User: The target is biotin synthase from Thermococcaceae, possibly just one domain of it. The site is a mostly helical surface mixing hydrophobic and charged side chains, and the binder is a nanobody.

Target sequence: MEIEEYVRLAKPGEIVLVEYSSLSPYPEIFYKIGEERWERLVVTDFLDSGLHVIRWLKFSGKEIPTEKIKRIKVGGSSRWGKIILDMDPYKDPVVLMINFFKALVSTYKEVPGAIAVTLNHEKLLARYDYDPYLLNEVLAVPTTLIGNPLRTAFVFMNYELTEKRYLALFEEIATRVLRVQDDGTVKVLKSINLEEEGLEMKVVK

Starting nanobody: QVQLVESGGGLVQAGGSLRLSCAASGSLTSIFNVGWYRQAPGKQRELVAAILLRIKTYYADSVKGRFTLSRDNAKNTVYLQMNSLKPEDTAVYYCNVMSDEEYWGQGTQVTVSS

Predicted structure:
């Protein structure tokens, strides 16, 4: 099975964790999620994490119609995409989470078949030294929205830069877990369809 | 369709108390937060108090210690107890519920005379 076919198996309401290594070609997974459906993407971009992805893909010869991509910007300075909300991550964490959740729900209602992509929320948690109250609020978003057919979610996390216990919390709530390795191997570590577990695919043939 | 009905507003002297109620009619799915906003004439609407998934209650600095947010799960109702009211608390108060949709009440006027 090809990786572009696999990412399309995720149904509305699912949460797919894409955990990747620093040397992996994980930007290619982002491309395969979005190709032919860029207008359905709603990207939550923490601390300019998406800029690397967009630039990497451009240098690799991919064209991304970034003007079609709705972007919830959390910190950073990059101006790519259609920025629908620009949030200051240094405000009160409770207010941040309230405004973030409002923006998500409002946007998903406006975008038929919304595909939610989160780029590297673990960077924000690290900045707050994994504050337990912030962690609980961050976990509440996917917990509240799991099974909600307004969107299919893909959450990108660098598993080499994420504390094991924090990564495990997201692995537990995800309906599928994909691990992207240095050599471009993608392994299905978890799936609601148990037949898929242990499947190995390549980002690029 | 969900409707939010606020009640309990009115005119009160400084130092007095009011209790606002927000009752939901209709069915709500998964609730992320419930709370109260206020908007004074010529000002932007501001968050006053909110409950996030029973995890944490937030209060704006201007009302901390004076206002108490609570829920009655049996009645599907949220309350805002406002004590030690000040003229600066004069505003239209709006109930807000956030779930898979955002719901607002029509607003209830609170006027605090000096």
């Amino acid at each position: 099975m090809e990786i572009e076919e696999y990412v399309r198996l995720a149904k509305p309401g699912e949460i797919v964790l894409v955990e990747y290594s620093s040397l992996s070609p994980y930007p290619e997974i982002f491309y395969k999620i979005g190709e032919e459906r860029w207008e359905r993407l709603v990207v939550t971009d923490f601390l300019d994490s998406g800029l690397h992805v967009i630039r990497w893909l451009k240098f690799s010869g991919k064209e991304i119609p970034t003007e079609k991509i709705k972007r919830i910007k959390v910190g950073g300075s990059s101006r790519w995409g259609k920025i629908i909300l620009d949030m200051d991550p240094y405000k009160d964490p409770v207010v941040l989470m309230i405004n973030f959740f409002k923006a998500l729900v409002s946007t998903y209602k406006e975008v038929p078949g919304a595909i939610a992509v989160t780029l590297n929320h673990e960077k924000l948690l690290a900045r707050y030294d994994y504050d337990p109250y912030l962690l609980n609020e961050v976990l509440a978003v996917p917990t509240t929205l799991i099974g909600n057919p307004l969107r299919t979610a893909f959450v990108f996390m660098n598993y080499e830069l994420t504390e094991k216990r924090y990564l495990a919390l997201f692995e537990e709530i995800a309906t599928r877990v994909l691990r992207v390795q240095d050599d471009g191997t993608v392994k299905v570590l978890k799936s609601i369809n148990l037949e898929e577990e242990g499947l190995e695919m390549k980002v690029v043939k | 369709q969900v409707q939010l009905v606020e009640s309990g507003g009115g005119l009160v002297q400084a130092g007095g108390s009011l209790r606002l109620s927000c009752a939901a009619s209709g069915s709500l799915t998964s609730i992320f937060n419930v709370g109260w906003y206020r908007q004074a004439p010529g000002k932007q609407r501001e968050l006053v108090a909110a409950i996030l998934l029973r995890i944490k209650t937030y209060y704006a600095d201007s009302v901390k210690g004076r206002f108490t947010l609570s829920r009655d799960n049996a009645k599907n109702t949220v309350y805002l107890q406002m004590n030690s009211l000040k003229p600066e608390d004069t505003a239209v108060y709006y109930c807000n519920v956030m779930s898979d949709e955002e719901y607002w009440g029509q607003g209830t006027q609170v006027t605090v005379s000096s």

How do they meet?

Advisor: All structures and outcomes here are computed, with no experimental check. Numbering runs sequentially along each chain, without an antibody scheme. The nanobody's F32, in CDR1, lies against target M97, F101, A140, V141 and T144. In CDR2, L52 contacts target V94, I98 and E137. In CDR3, M98 meets target F101, K102 and V105, while E101 and E102 form salt bridges with target K109 and K102.

User: What does the first trial, S30N/I55Y, do to the nanobody?

Advisor: S30N/I55Y is predicted to improve binding. In CDR1, N30 rests against target T144, which serine only grazed. In CDR2, I55 touched target N136, whereas the larger Y55 spreads over P93, V94, Y133, L134 and E137. Burying that surface may help, but neither mutation is tested alone. Both are carried forward.

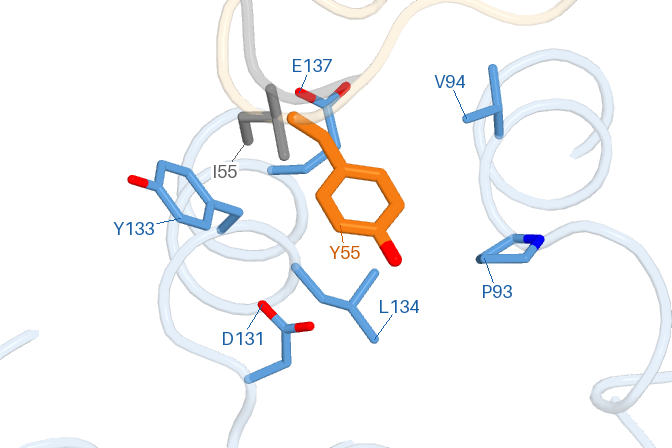
I55Y near target P93, V94, Y133, L134 and E137, with the old binder overlaid on the new pose, the old side chain gray, the new orange and target residues blue. In every panel, a dashed line is a polar contact in that particular model; the text goes by what most predictions agree on, which may be fewer bonds.

User: How about D100E in CDR3?

Advisor: D100E has a neutral predicted effect against the best design so far. Aspartate and the longer glutamate both merely brush target V105, K109, T144 and N148. D100 stays.

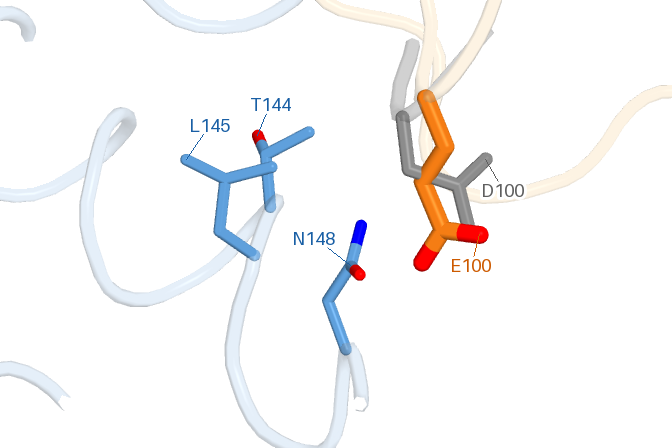
D100E with target T144, L145 and N148.

User: And S99E, next door?

Advisor: S99E is predicted to destabilize the complex severely. Both side chains make only glancing contact with target F101 and V105, but the binder's Y55 loses target P93 and V94, and its F32 loses E137. A charge beside hydrophobic residues may be costly, though the local contacts do not explain so large a drop. S99 stays.

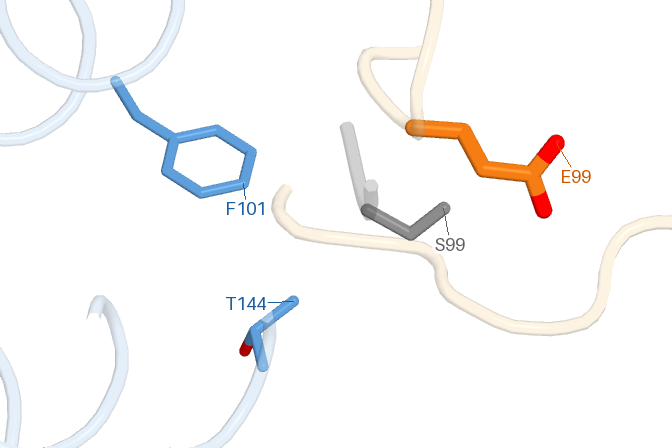
S99E with target F101 and T144.

User: What happens with K56M in CDR2?

Advisor: The predicted effect of K56M is positive. Lysine hardly reached target V94, while methionine settles against V94, Y133, L134 and E137 and makes a backbone hydrogen bond to E137. The binder's Y55 gives up P93 and V94 but gains its own backbone bond to E137. An uncharged, flexible chain probably suits this largely hydrophobic patch. M56 joins the best design so far.

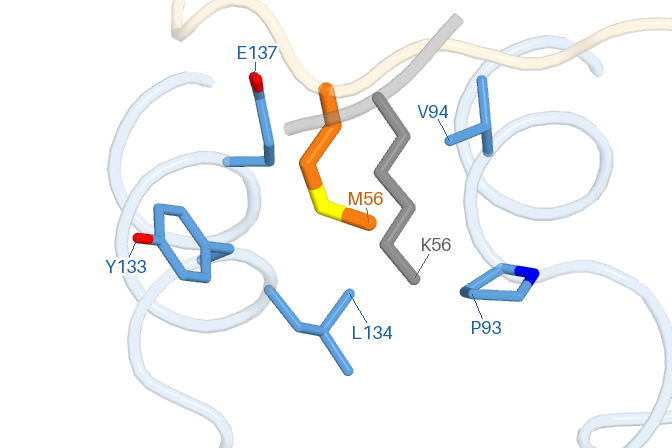
K56M with target P93, V94, Y133, L134 and E137.

User: What about F32Y/L52H?

Advisor: F32Y/L52H is predicted to impair binding. Y32 keeps target F101 but leaves M97, A140 and V141 for V105, T144 and a hydrogen bond to N148. H52 keeps target M97 and I98 and adds F101, but loses V94 and E137. The binder's R54 also lets go of target N136 and E137. Added polarity may disturb the hydrophobic center, though the two effects cannot be separated. Neither is kept.

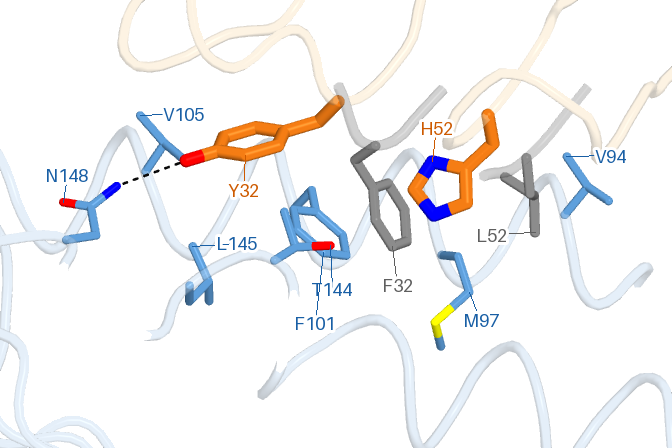
F32Y/L52H with target V94, M97, F101, V105, T144 and N148.

User: Back at position 100, what does D100Q do?

Advisor: D100Q leaves predicted binding about the same. Where aspartate made only light contacts, glutamine hydrogen-bonds to the backbone of target T144 and leans on N148. Such bonds may simply replace bonds to water. D100 remains.

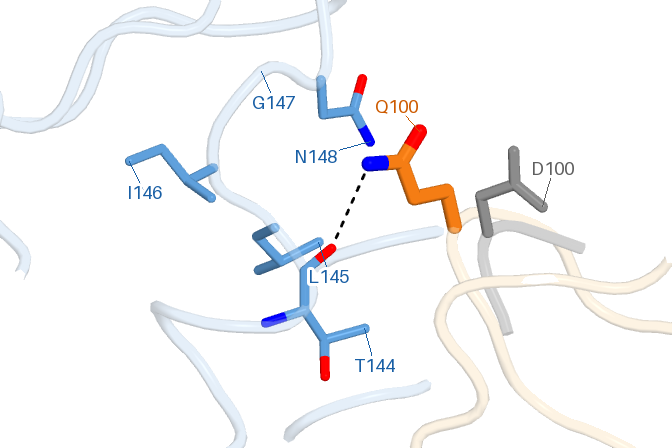
D100Q with target residues T144 through N148.

User: And L53K in CDR2?

Advisor: L53K is predicted to stabilize the complex. Lysine keeps leucine's contact with target A140 and adds a hydrogen bond to T144, though the backbone bond to E137 goes. Elsewhere, the binder's D100 gains hydrogen bonds to target K109 and N148, while framework Y37 loses its bond to K102. A long chain with a charged tip plausibly suits this partly polar spot. K53 is carried forward.

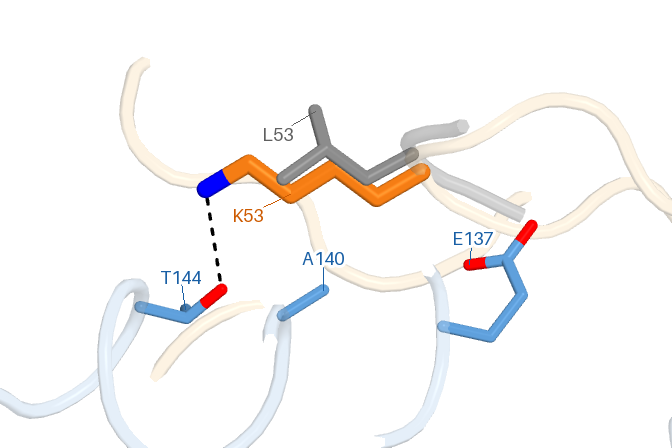
L53K with target E137, A140 and T144.

User: How does M98L fare in CDR3?

Advisor: For M98L, the predicted effect is negative. Leucine still meets target F101 and K102 but no longer V105, suggesting that methionine's longer, unbranched chain fits better. M98 stays.

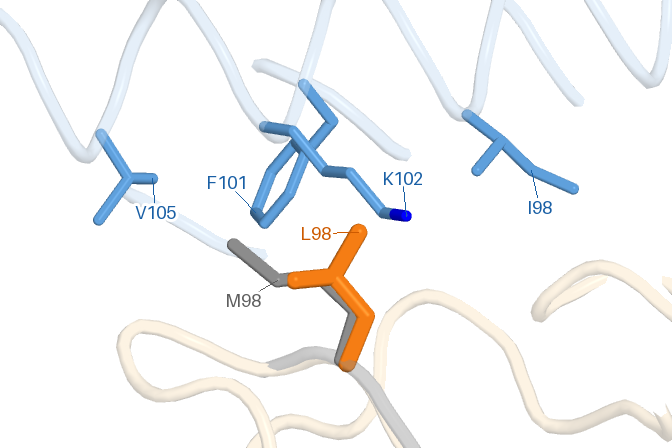
M98L with target I98, F101, K102 and V105.

User: What about L52Q?

Advisor: L52Q is predicted to impair binding sharply. Glutamine hydrogen-bonds to target E137 but abandons V94, M97 and I98, and the binder's R54 loses N136 and E137. The new bond apparently cannot pay for the lost hydrophobic contact, so L52 is retained.

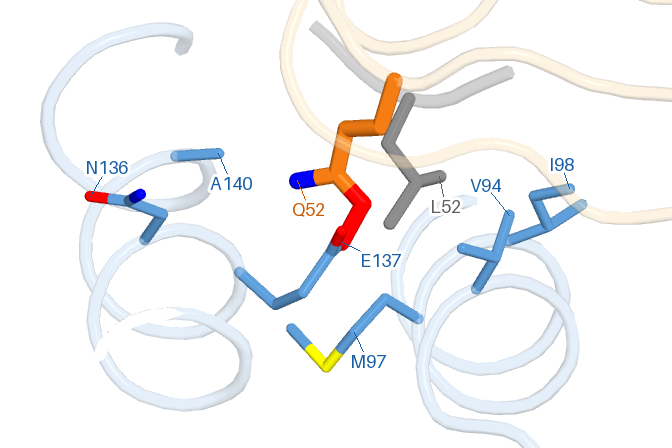
L52Q with target V94, M97, I98, N136, E137 and A140.

User: What does N33Y do in CDR1?

Advisor: N33Y makes no appreciable difference to predicted binding. Tyrosine keeps asparagine's contact with target I98 and also reaches K102. There seems to be room for a ring but little reward, and N33 stays.

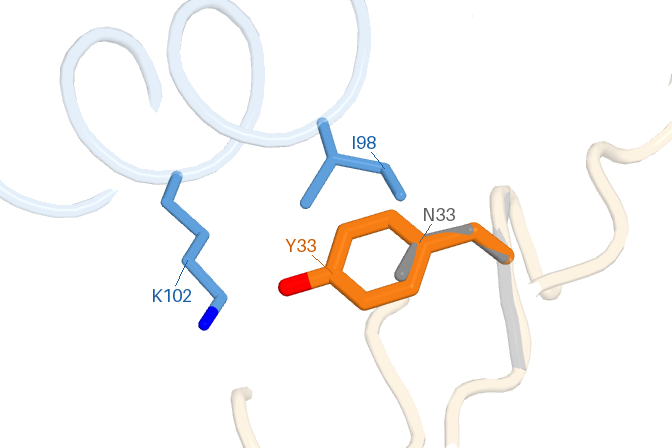
N33Y with target I98 and K102.

User: And L52F?

Advisor: The predicted effect of L52F is strongly negative. The ring keeps target M97 and E137 but trades V94 and I98 for F101 and A140. The binder's F32 loses target M97, and its R54 loses N136 and the backbone bond to E137. Hydrophobicity alone seems insufficient, with shape mattering too. Leucine stays.

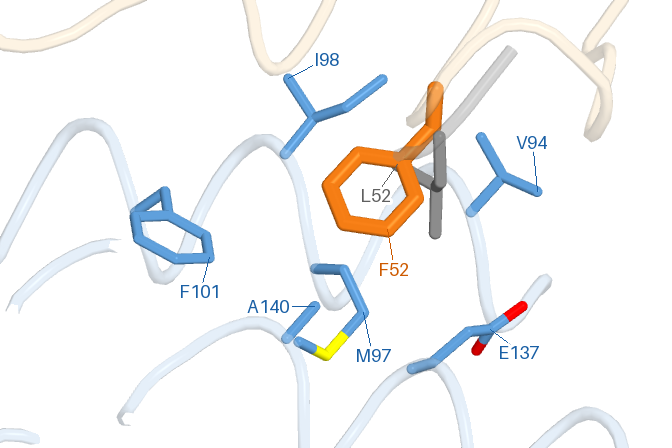
L52F with target V94, M97, I98, F101, E137 and A140.

User: What about E102D in CDR3?

Advisor: With E102D, the predicted stability of the complex is essentially unchanged. The shorter aspartate lies less closely against target K102 but preserves the salt bridge, which may be what counts. E102 remains.

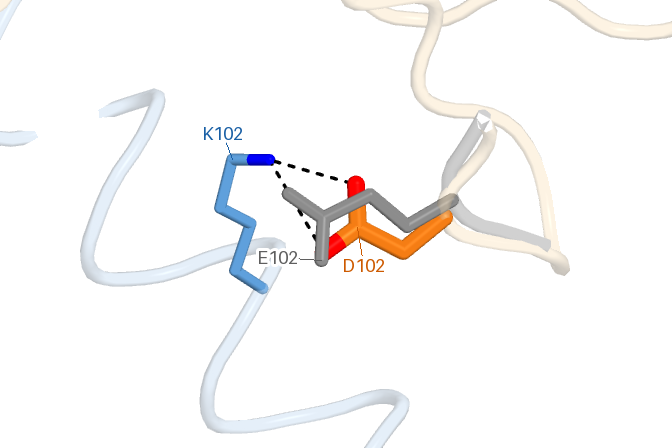
E102D with target K102.

User: What happens with M98L/D100Q together?

Advisor: M98L/D100Q is predicted to destabilize the complex. L98 gains target I98 but again loses V105. Q100 keeps the hydrogen bond to target N148 and swaps the backbone bond to K109 for a bond to T144's backbone. Since M98L alone is unfavorable and D100Q was neutral on an earlier design, leucine is the likelier cause. Neither is kept.

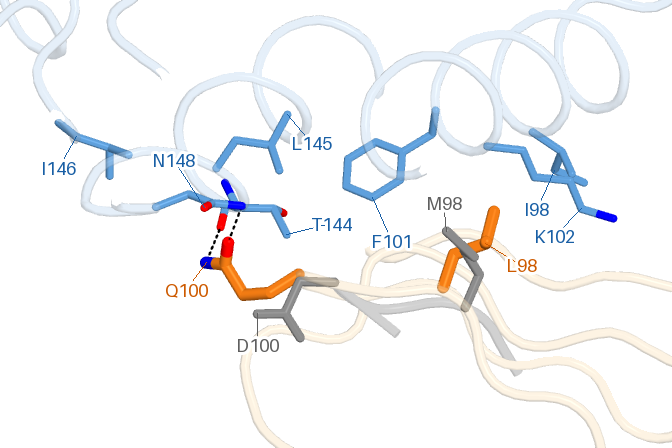
M98L/D100Q with target I98, F101, K102, T144 and N148.

User: How about L52S?

Advisor: L52S is predicted to destabilize the complex greatly. The small serine hydrogen-bonds to target E137 but loses V94, M97 and I98. The binder's K53 also loses target A140, and its R54 loses E137. This suggests that leucine both fills a hydrophobic space and positions the loop, and it stays.

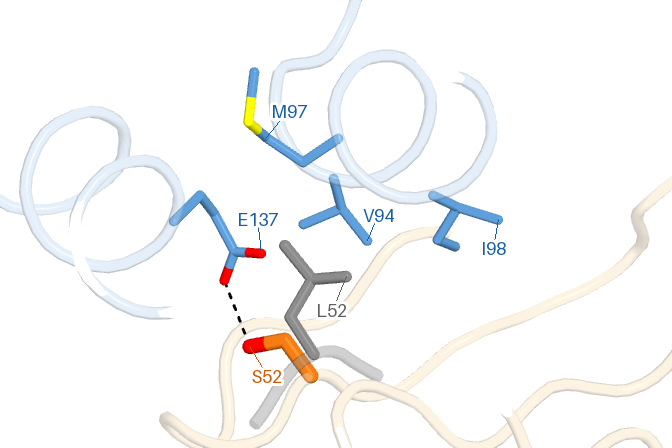
L52S with target V94, M97, I98 and E137.

User: And S99N?

Advisor: The predicted effect of S99N is neutral. Like serine, asparagine only skims target F101 and V105. That tolerance suggests glutamate's trouble here comes from its charge or greater length. S99 is kept.

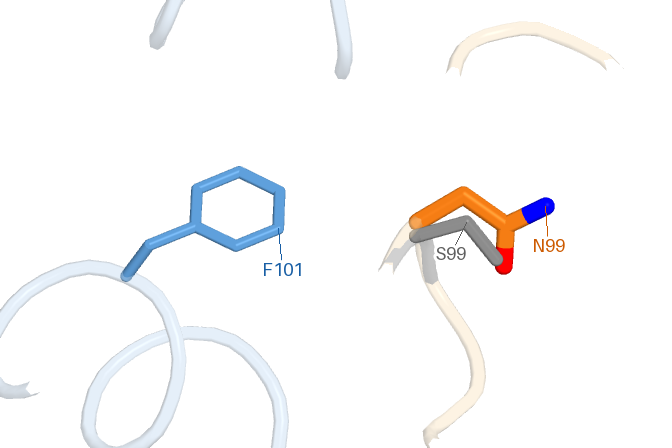
S99N with target F101.

User: What does K53R do?

Advisor: K53R is predicted to leave binding much as it is. Arginine keeps the contact with target A140 without lysine's hydrogen bond to T144. That bond therefore seems dispensable, and the shared length and positive charge may matter more. K53 stays.

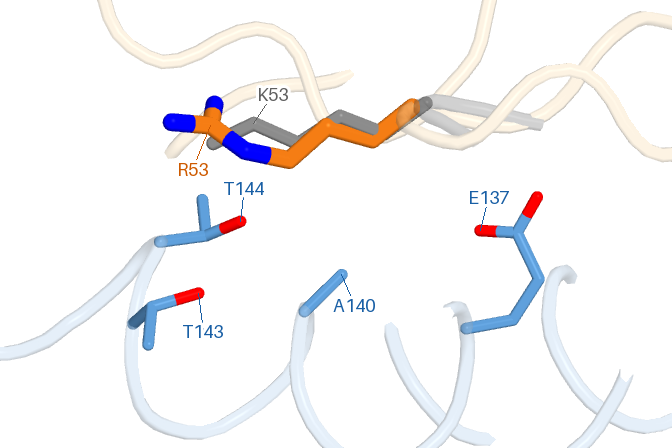
K53R with target E137, A140, T143 and T144.

User: Which design is best overall?

Advisor: The one carrying S30N/L53K/I55Y/K56M. It is predicted to improve binding greatly over the start, and its interface is modelled with confidence.

Final nanobody: QVQLVESGGGLVQAGGSLRLSCAASGSLTNIFNVGWYRQAPGKQRELVAAILKRYMTYYADSVKGRFTLSRDNAKNTVYLQMNSLKPEDTAVYYCNVMSDEEYWGQGTQVTVSS

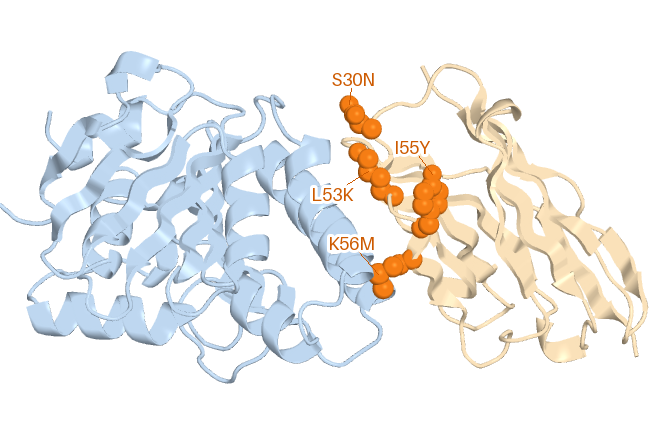
The final complex, with the target pale blue, the binder pale orange and side chains that differ from the start as orange spheres.

User: So what does this target want from a binder?

Advisor: The predictions favor a well-fitted hydrophobic center: binder L52 against target V94, M97 and I98, F32 against M97, F101, A140 and V141, and M98 reaching F101, K102 and V105. In CDR2, they favor methionine at 56 over target V94, Y133 and L134, lysine or arginine at 53 beside A140, and backbone hydrogen bonds from binder residues 54 to 56 to target E137. N30 and Y55 are supported only as a pair.

At the edge, acidic binder residues 101 and 102 pair with target K109 and K102, and positions 33, 100 and 102 tolerate the substitutions tried. The predictions argue most strongly against a polar or aromatic replacement for binder L52 and against glutamate at 99. They also disfavor leucine at 98 and trading hydrophobic contact at the center for a new hydrogen bond.